# Engineering a nanobody against gluconate 2-dehydrogenase subunit 3

The target is bacterial gluconate 2-dehydrogenase subunit 3.

Target sequence: MRTVDRSNVALSAEDLDVLAGVLDTLIPPSDDGRFPGAGALGCARQVAENCGRVPGLLELLRSGLRELNHSSVARRGEPFHCLPPDAREQLLAEQSFVFPLVIQAYIAYYQHPAVLEALGLEPRPPHPLGYRMSDPGKEPAPNA

Starting nanobody, numbered sequentially along the chain: EVQLVESGGGLVQAGGSLRLSCVASGIPIRLLILAWYRQPPGNERDWVATIFLKKIKYADSVKGRFTVSRDNAKNTLYLQMNSLEPEDTATYYCWDRVFDIWGQGTLVTVSS

The predicted pose of the binder on its target:
């Protein structure tokens, strides 16, 4: 049986709101303002799309978001994305589904133009190994 | 580029304390799943502790003596080591599971 890629369509608007809260908890805006938060950047849809490309991961994400939100309401009286940052961190740290999500969050975040611009603005001394060609074979990496 | 750099190792008497630092660069440290490992001389690398968000897990051999903390503003992970014993002598490493990046290590020597 072929897995149908309907998982992206299966996330409800509330699921996406909870996911944005998760992303802002994982990758909040930096204290210096140079790195915006992942949820605020709207990374939720790209994360869901990326998860849909990995067998079973989008189902894991959906189930995890719903369990997290149910736990949030049961224990804190509010949806997860409405909690203050410390409460979100505490609840999210209890969730095993977070580990594979972090990788997908990183992928989506560091592809975003605003983040790429912030990285280009970081002060950085010349890398000590910048004159090494990085590869022992001397062959340049194939261009994609 | 994601990099991890450990510091704070040194020589300490048994019963003493030491605080190790692991500074991350290239990515907010909150995004990483970080762990402390240690490698005693001539032995394999042993897991010490793991931190992600507010969740911290410790190896049984260090529970109650070691404390992990994180300062997101300084992008730094700490390992506070108390009640040190000679068997804690090792090179201590910071490791990130997301990118499989290791630091260079910092040597801790506990004399009896």

All structures and binding outcomes here are computed predictions, and none comes from an experiment.

## The CDR1 and CDR2 loops

The first mutant changes P to G at position 28 and L to Y at position 31, both in the binder's CDR1. The predicted verdict on the pair is reduced binding. In the starting design, binder L31 rests against target I27 and Y106, while binder P28 only grazes target Y110. The mutant has no reliable binding geometry. Glycine may loosen the loop, or tyrosine may crowd the site, but their effects cannot be separated. The starting design remains the current lead.

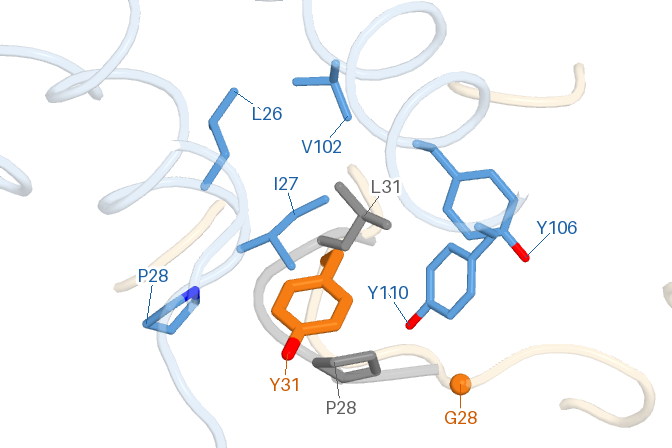
P to G at position 28 and L to Y at position 31, with old side chains gray, new ones orange, and target residues including I27, Y106 and Y110 blue. Dashes in these pictures mark polar contacts in a single prediction; the discussion ignores those that don't recur across predictions.

In the presence of L to S at position 53, in CDR2, modelled binding appears diminished. Binder L53 lies against L92 and A93 in a target helix, whereas the serine mutant cannot be placed with confidence. A small, polar side chain probably covers this nonpolar patch poorly.

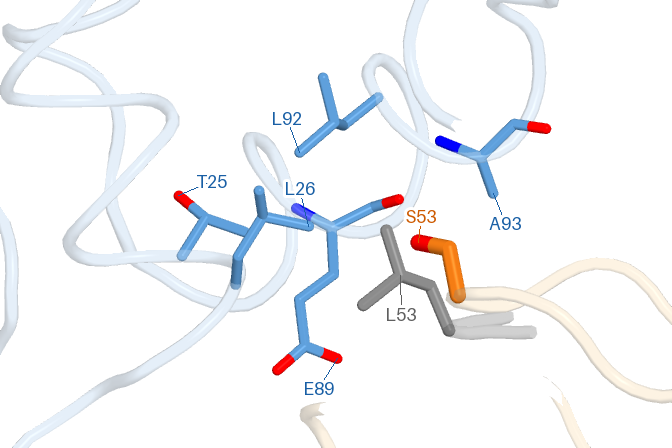
L to S at position 53, overlaid on the earlier pose near target E89, L92 and A93.

The neighboring mutation, F to S at position 52, reads as a probable loss in predicted affinity. Binder F52 contacts a hydrophobic cluster of target L26, V98, F99 and V102. No dependable pose emerges with serine, which is presumably too small and polar to stand in for the ring.

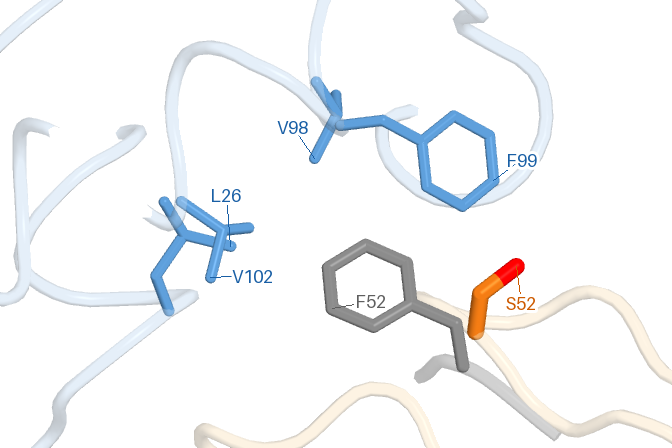
F to S at position 52, overlaid on the earlier pose near target L26, V98, F99 and V102.

Following L to M at position 53, computed affinity decreases relative to the current lead. The mutant's placement is uncertain, so its contacts are unknown. Since methionine is also hydrophobic, the result suggests that target L92 and A93 favor the compact, branched shape of leucine over a longer, more flexible chain.

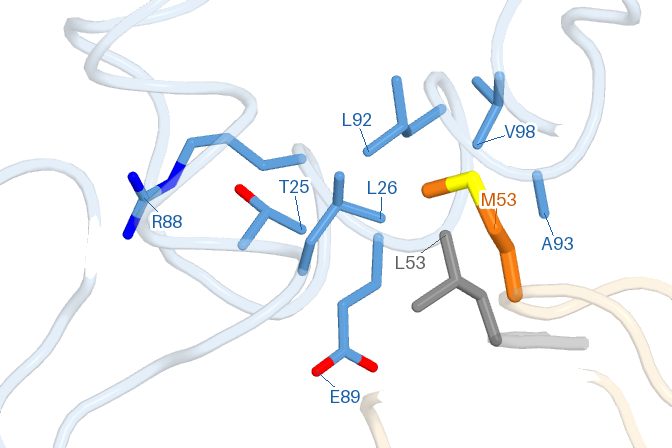
L to M at position 53, overlaid on the earlier pose near target L26, L92 and A93.

## CDR1 and the tip of CDR2

In short, P to T at position 28 pushes predicted binding downward. Binder P28 makes only a glancing contact with target Y110, and the threonine mutant has no trustworthy pose, so contacts explain little. Proline restricts backbone rotation and may matter more for shaping CDR1 than for what it touches.

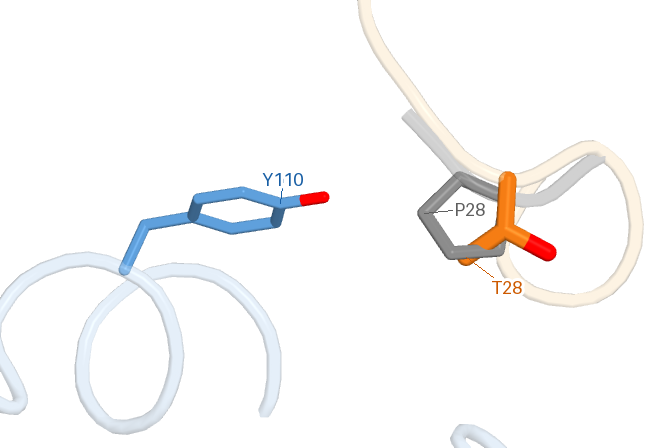
P to T at position 28, overlaid on the earlier pose near target Y110.

The next mutant combines L to M at position 31 with I to A at position 33, and the predicted verdict is improved binding. Binder M31 keeps the leucine's contacts with target I27 and Y106 and also reaches target V102. Binder A33, though smaller than isoleucine, still meets target F99, and the pose shifts. A longer reach at one CDR1 position and less bulk at the other may let the loop settle more comfortably, but neither mutation is tested alone. Both are carried forward in the current lead.

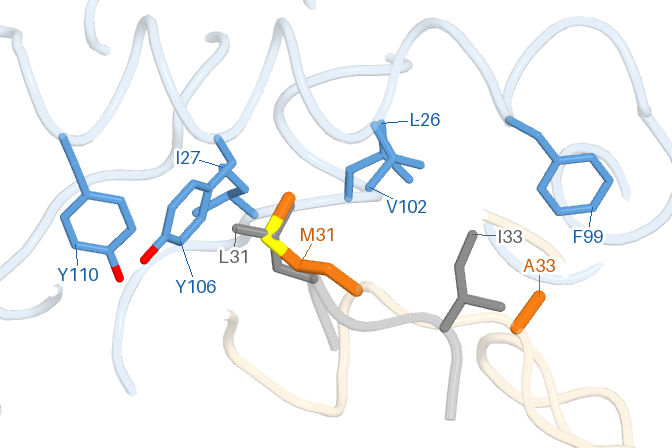
L to M at position 31 and I to A at position 33, with target I27, F99, V102 and Y106.

With K to N at position 54, in CDR2, modelled binding appears greatly enhanced. In the current lead, binder K54 forms a salt bridge with target D86 and meets target E89 through packing and a backbone hydrogen bond. N54 retains those E89 interactions, trades the salt bridge for a hydrogen bond to the backbone of target D86, and lies against target Q90. The pose shifts, and the backbone of binder G26 gains a hydrogen bond to target Y106.

Removing a positive charge beside acidic residues might seem costly. However, exposed salt bridges often contribute little, and a short amide may fit this helix more closely while giving up less freedom of motion than lysine. This mutant becomes the current lead.

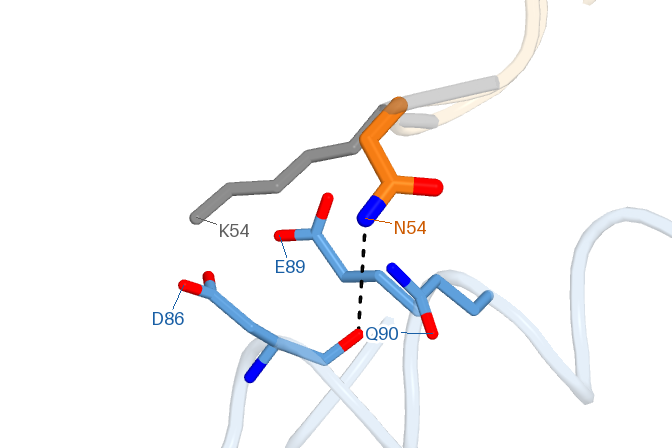
K to N at position 54, with target D86, E89 and Q90.

Pairing G to P at position 26 with F to I at position 52 probably brings a large loss in predicted affinity. In the current lead, binder G26 has its backbone hydrogen bond to target Y106, and binder F52 sits against target A93, V98 and F99. The mutant cannot be positioned reliably. Proline restricts the backbone and lacks an amide hydrogen, while isoleucine lacks the broad face of a ring, so either could be responsible. Neither is kept.

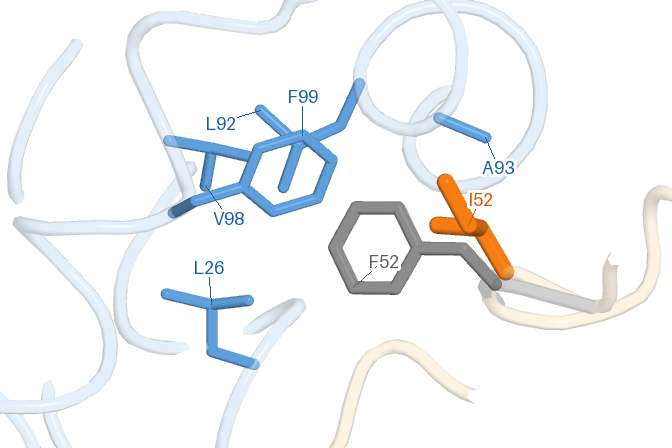
F to I at position 52, overlaid on the earlier pose near target A93, V98 and F99.

## Position 28 and CDR3

After P to F at position 28, computed affinity falls sharply from that of the current lead. Binder P28 now rests on target Y106, whereas F28 meets target F35 in a shifted pose. Binder I29 gains packing and binder R30 a backbone hydrogen bond, both with target Y106, and binder L32 reaches target L26. In exchange, binder G26 and I27 lose their hold on target Y106, and binder M31 leaves target I27. The new contacts apparently do not make up for the original CDR1 arrangement.

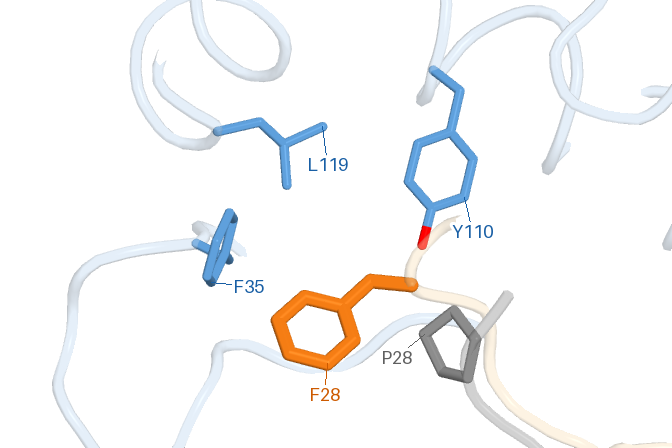
P to F at position 28, with the old binder overlaid on the new pose near target F35, Y110 and L119.

Put simply, R to V at position 97, in CDR3, drives predicted binding far downward. Binder R97 lies against target F99, and the valine mutant yields no credible pose. Arginine can lay its long chain and flat guanidinium group against an aromatic ring, which valine may be too short to reach.

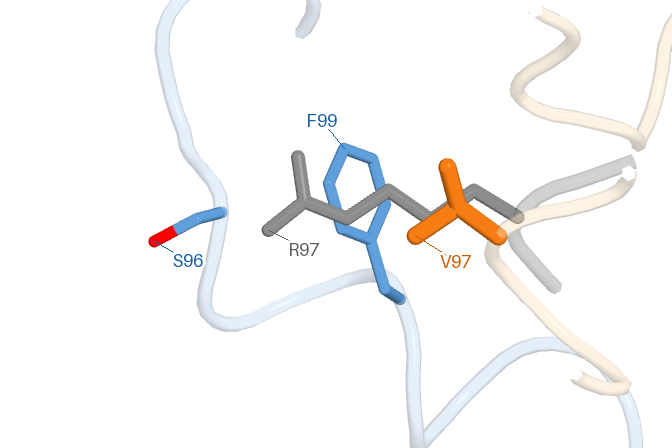
R to V at position 97, with target S96 and F99.

The computed verdict on P to G at position 28, now made alone, is greatly reduced binding. The proline's packing against target Y106 gives way to a backbone hydrogen bond with target Y110, and the shifted pose brings binder L32 against target L26 and Y106. As with phenylalanine, binder G26 and I27 part from target Y106, and binder M31 from target I27. When a large residue and a tiny one cause the same losses, the missing proline is the likely cause.

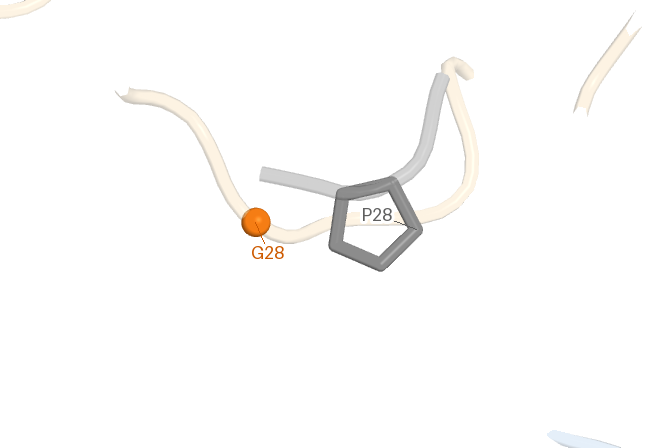
P to G at position 28, with the old binder overlaid on the new pose.

## Side chains facing the target helices

In the presence of F to Q at position 52 and L to G at position 53, modelled binding appears greatly diminished. In the current lead, binder F52 covers target A93, V98 and F99, while binder L53 covers target E89, L92 and A93. The mutant has no well-defined pose. Losing adjacent hydrophobic side chains probably strips CDR2 of much of its packing, in keeping with the earlier serine mutants.

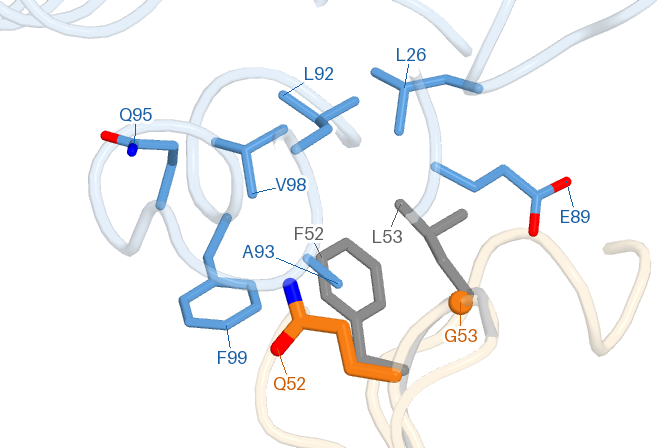
F to Q at position 52 and L to G at position 53, overlaid on the earlier pose near target L92, A93, V98 and F99.

The reading on L to H at position 53 is probably a large loss in predicted affinity. The model cannot say where the histidine mutant binds. Histidine supplies bulk, but its flat, polar ring seems a poor substitute for leucine against target L92 and A93.

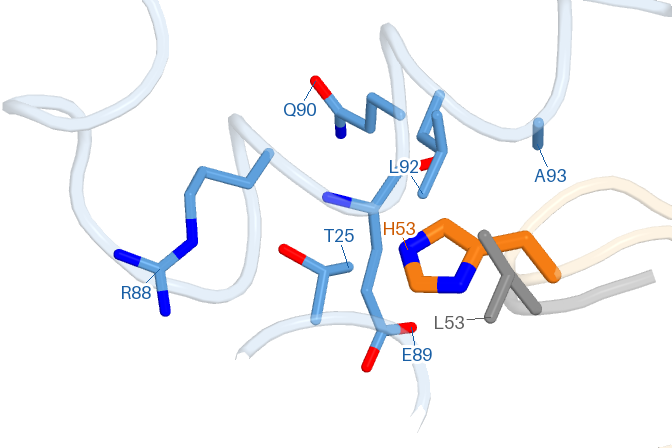
L to H at position 53, overlaid on the earlier pose near target E89, L92 and A93.

Following I to F at position 27, in CDR1, computed affinity increases over that of the current lead. Binder I27 contacts target Y106, and F27 keeps that contact while extending to target V102. The larger aromatic side chain plausibly covers more of this hydrophobic helix face. As the pose shifts, binder G26 loses its hydrogen bond to target Y106, while binder N54 gains backbone and side-chain hydrogen bonds to target Q90. Part of the benefit may therefore arise in CDR2. F27 joins M31, A33 and N54 in the current lead.

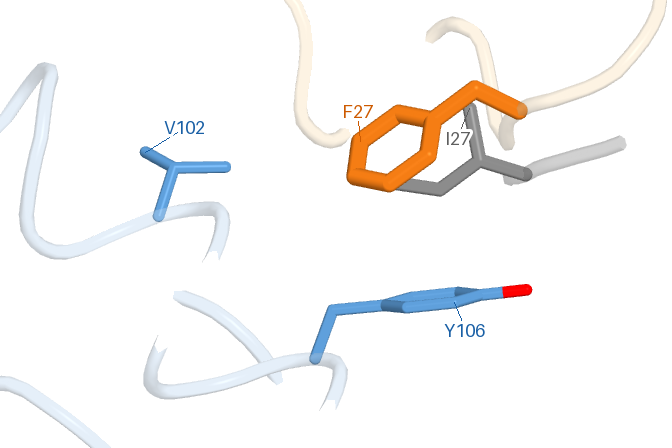
I to F at position 27, with target V102 and Y106.

In essence, L to Q at position 53 sends predicted binding steeply downward. No reliable pose shows what replaces the leucine's contacts with target E89, L92 and A93. Glutamine is similar in size, but burying its amide against a largely nonpolar patch would probably cost hydrogen bonds to water with little in return.

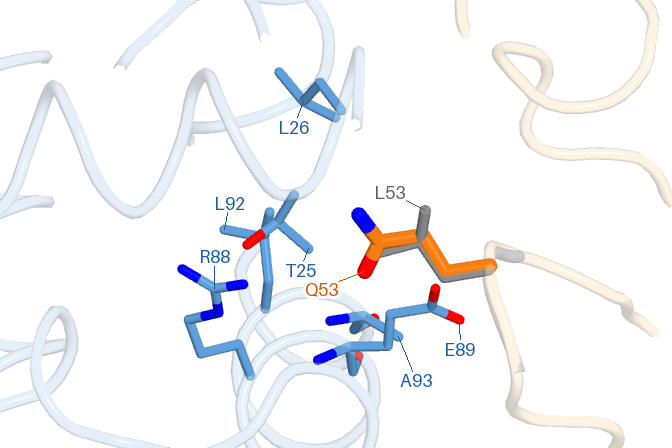
L to Q at position 53, overlaid on the earlier pose near target E89, L92 and A93.

For L to P at position 53 together with R to L at position 97, the predicted verdict is much weaker binding. The mutations remove the leucine beside target E89, L92 and A93 and the arginine beside target F99, and the resulting complex is uncertain. Proline may distort CDR2, and leucine may lack arginine's reach, but this mutant does not separate the two effects.

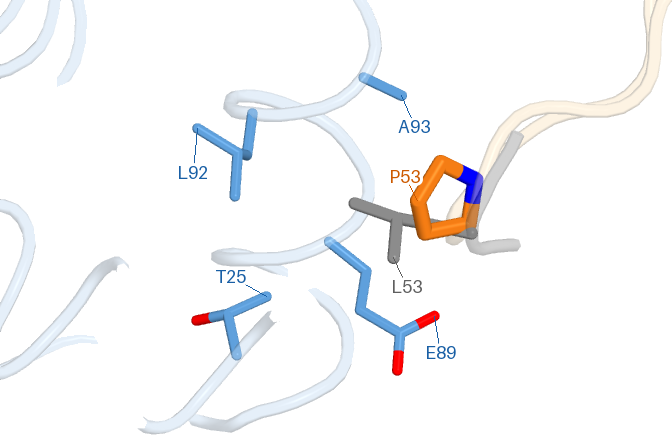
L to P at position 53, overlaid on the earlier pose near target E89, L92 and A93.

## The middle of CDR1

With R to K at position 30, modelled binding appears diminished. Binder R30 rests against target P28, whereas K30 only brushes it in a shifted pose. Because the positive charge is preserved, the difference probably lies in arginine's longer reach and broader tip. The current lead keeps R30.

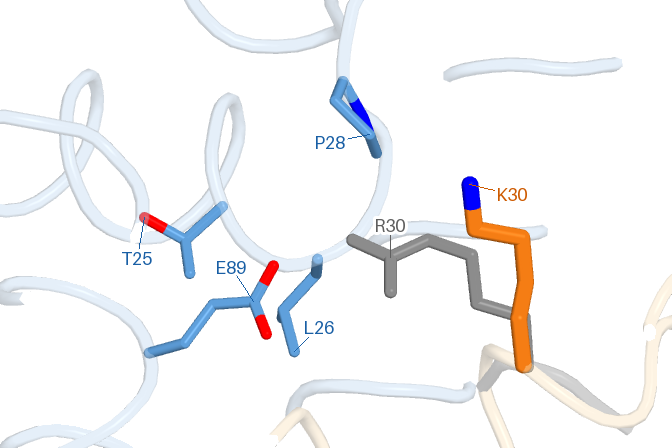
R to K at position 30, with target T25, L26, P28 and E89.

The mutation P to L at position 28 probably amounts to a large loss in predicted affinity. Like glycine, leucine exchanges packing against target Y106 for a backbone hydrogen bond to target Y110. The pose shifts, bringing binder L32 to target L26 and Y106, and binder F99 to target Y106. Meanwhile, binder F27 loses target V102 and Y106, and binder M31 loses target I27. Once again, proline seems necessary to hold its CDR1 neighbors in place.

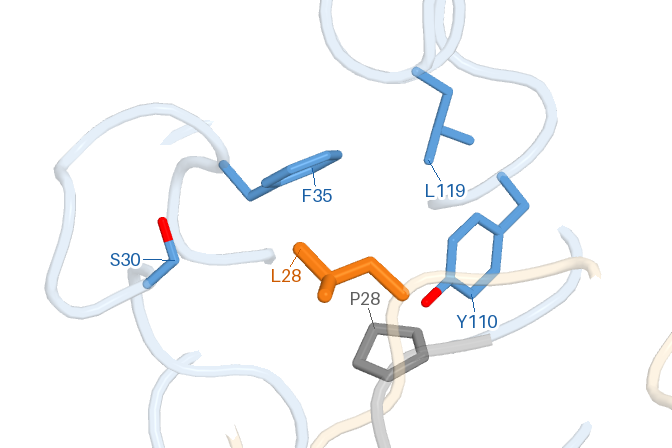
P to L at position 28, with the old binder overlaid on the new pose near target S30, F35, Y110 and L119.

## The whole interface

The best design carries I to F at position 27, L to M at position 31, I to A at position 33 and K to N at position 54. It is predicted to bind far better than the starting nanobody, and its interface is modelled with confidence.

Final sequence: EVQLVESGGGLVQAGGSLRLSCVASGFPIRMLALAWYRQPPGNERDWVATIFLNKIKYADSVKGRFTVSRDNAKNTLYLQMNSLEPEDTATYYCWDRVFDIWGQGTLVTVSS

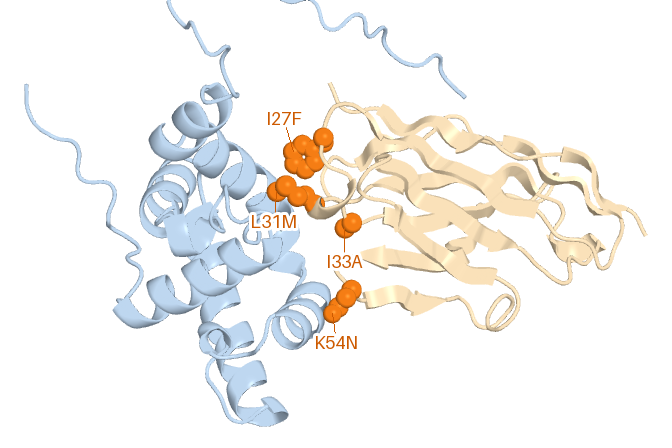
The final complex, with the target pale blue, the binder pale orange and the side chains that differ from the start as orange spheres.

The predictions favor a binder that covers the target's hydrophobic helix surfaces with closely matched side chains. In CDR1, this means an aromatic ring at position 27 against target V102 and Y106. It also means a flexible methionine at 31 against target I27, V102 and Y106, paired with a small alanine at 33 against target F99. Proline is preferred at binder position 28, apparently to shape the loop, and arginine at 30 to reach target P28.

In CDR2, the predictions favor phenylalanine at 52 against target A93, V98 and F99, and leucine at 53 against target E89, L92 and A93. The polar stretch of target D86, E89 and Q90 suits a short, hydrogen-bonding asparagine at 54. In CDR3, arginine at 97 is preferred beside target F99. Binder K55 forms a salt bridge with target E94, and binder V98 and F99 meet target I103, although no mutant tests these positions.

The predictions argue against replacing binder P28 or L53, making position 52 small or polar, or shortening the arginines at 30 and 97. Even conservative substitutions at 30 and 53 lower expected affinity, and new contacts appear to be a poor trade when they pull binder positions 27 and 31 away from their hydrophobic partners.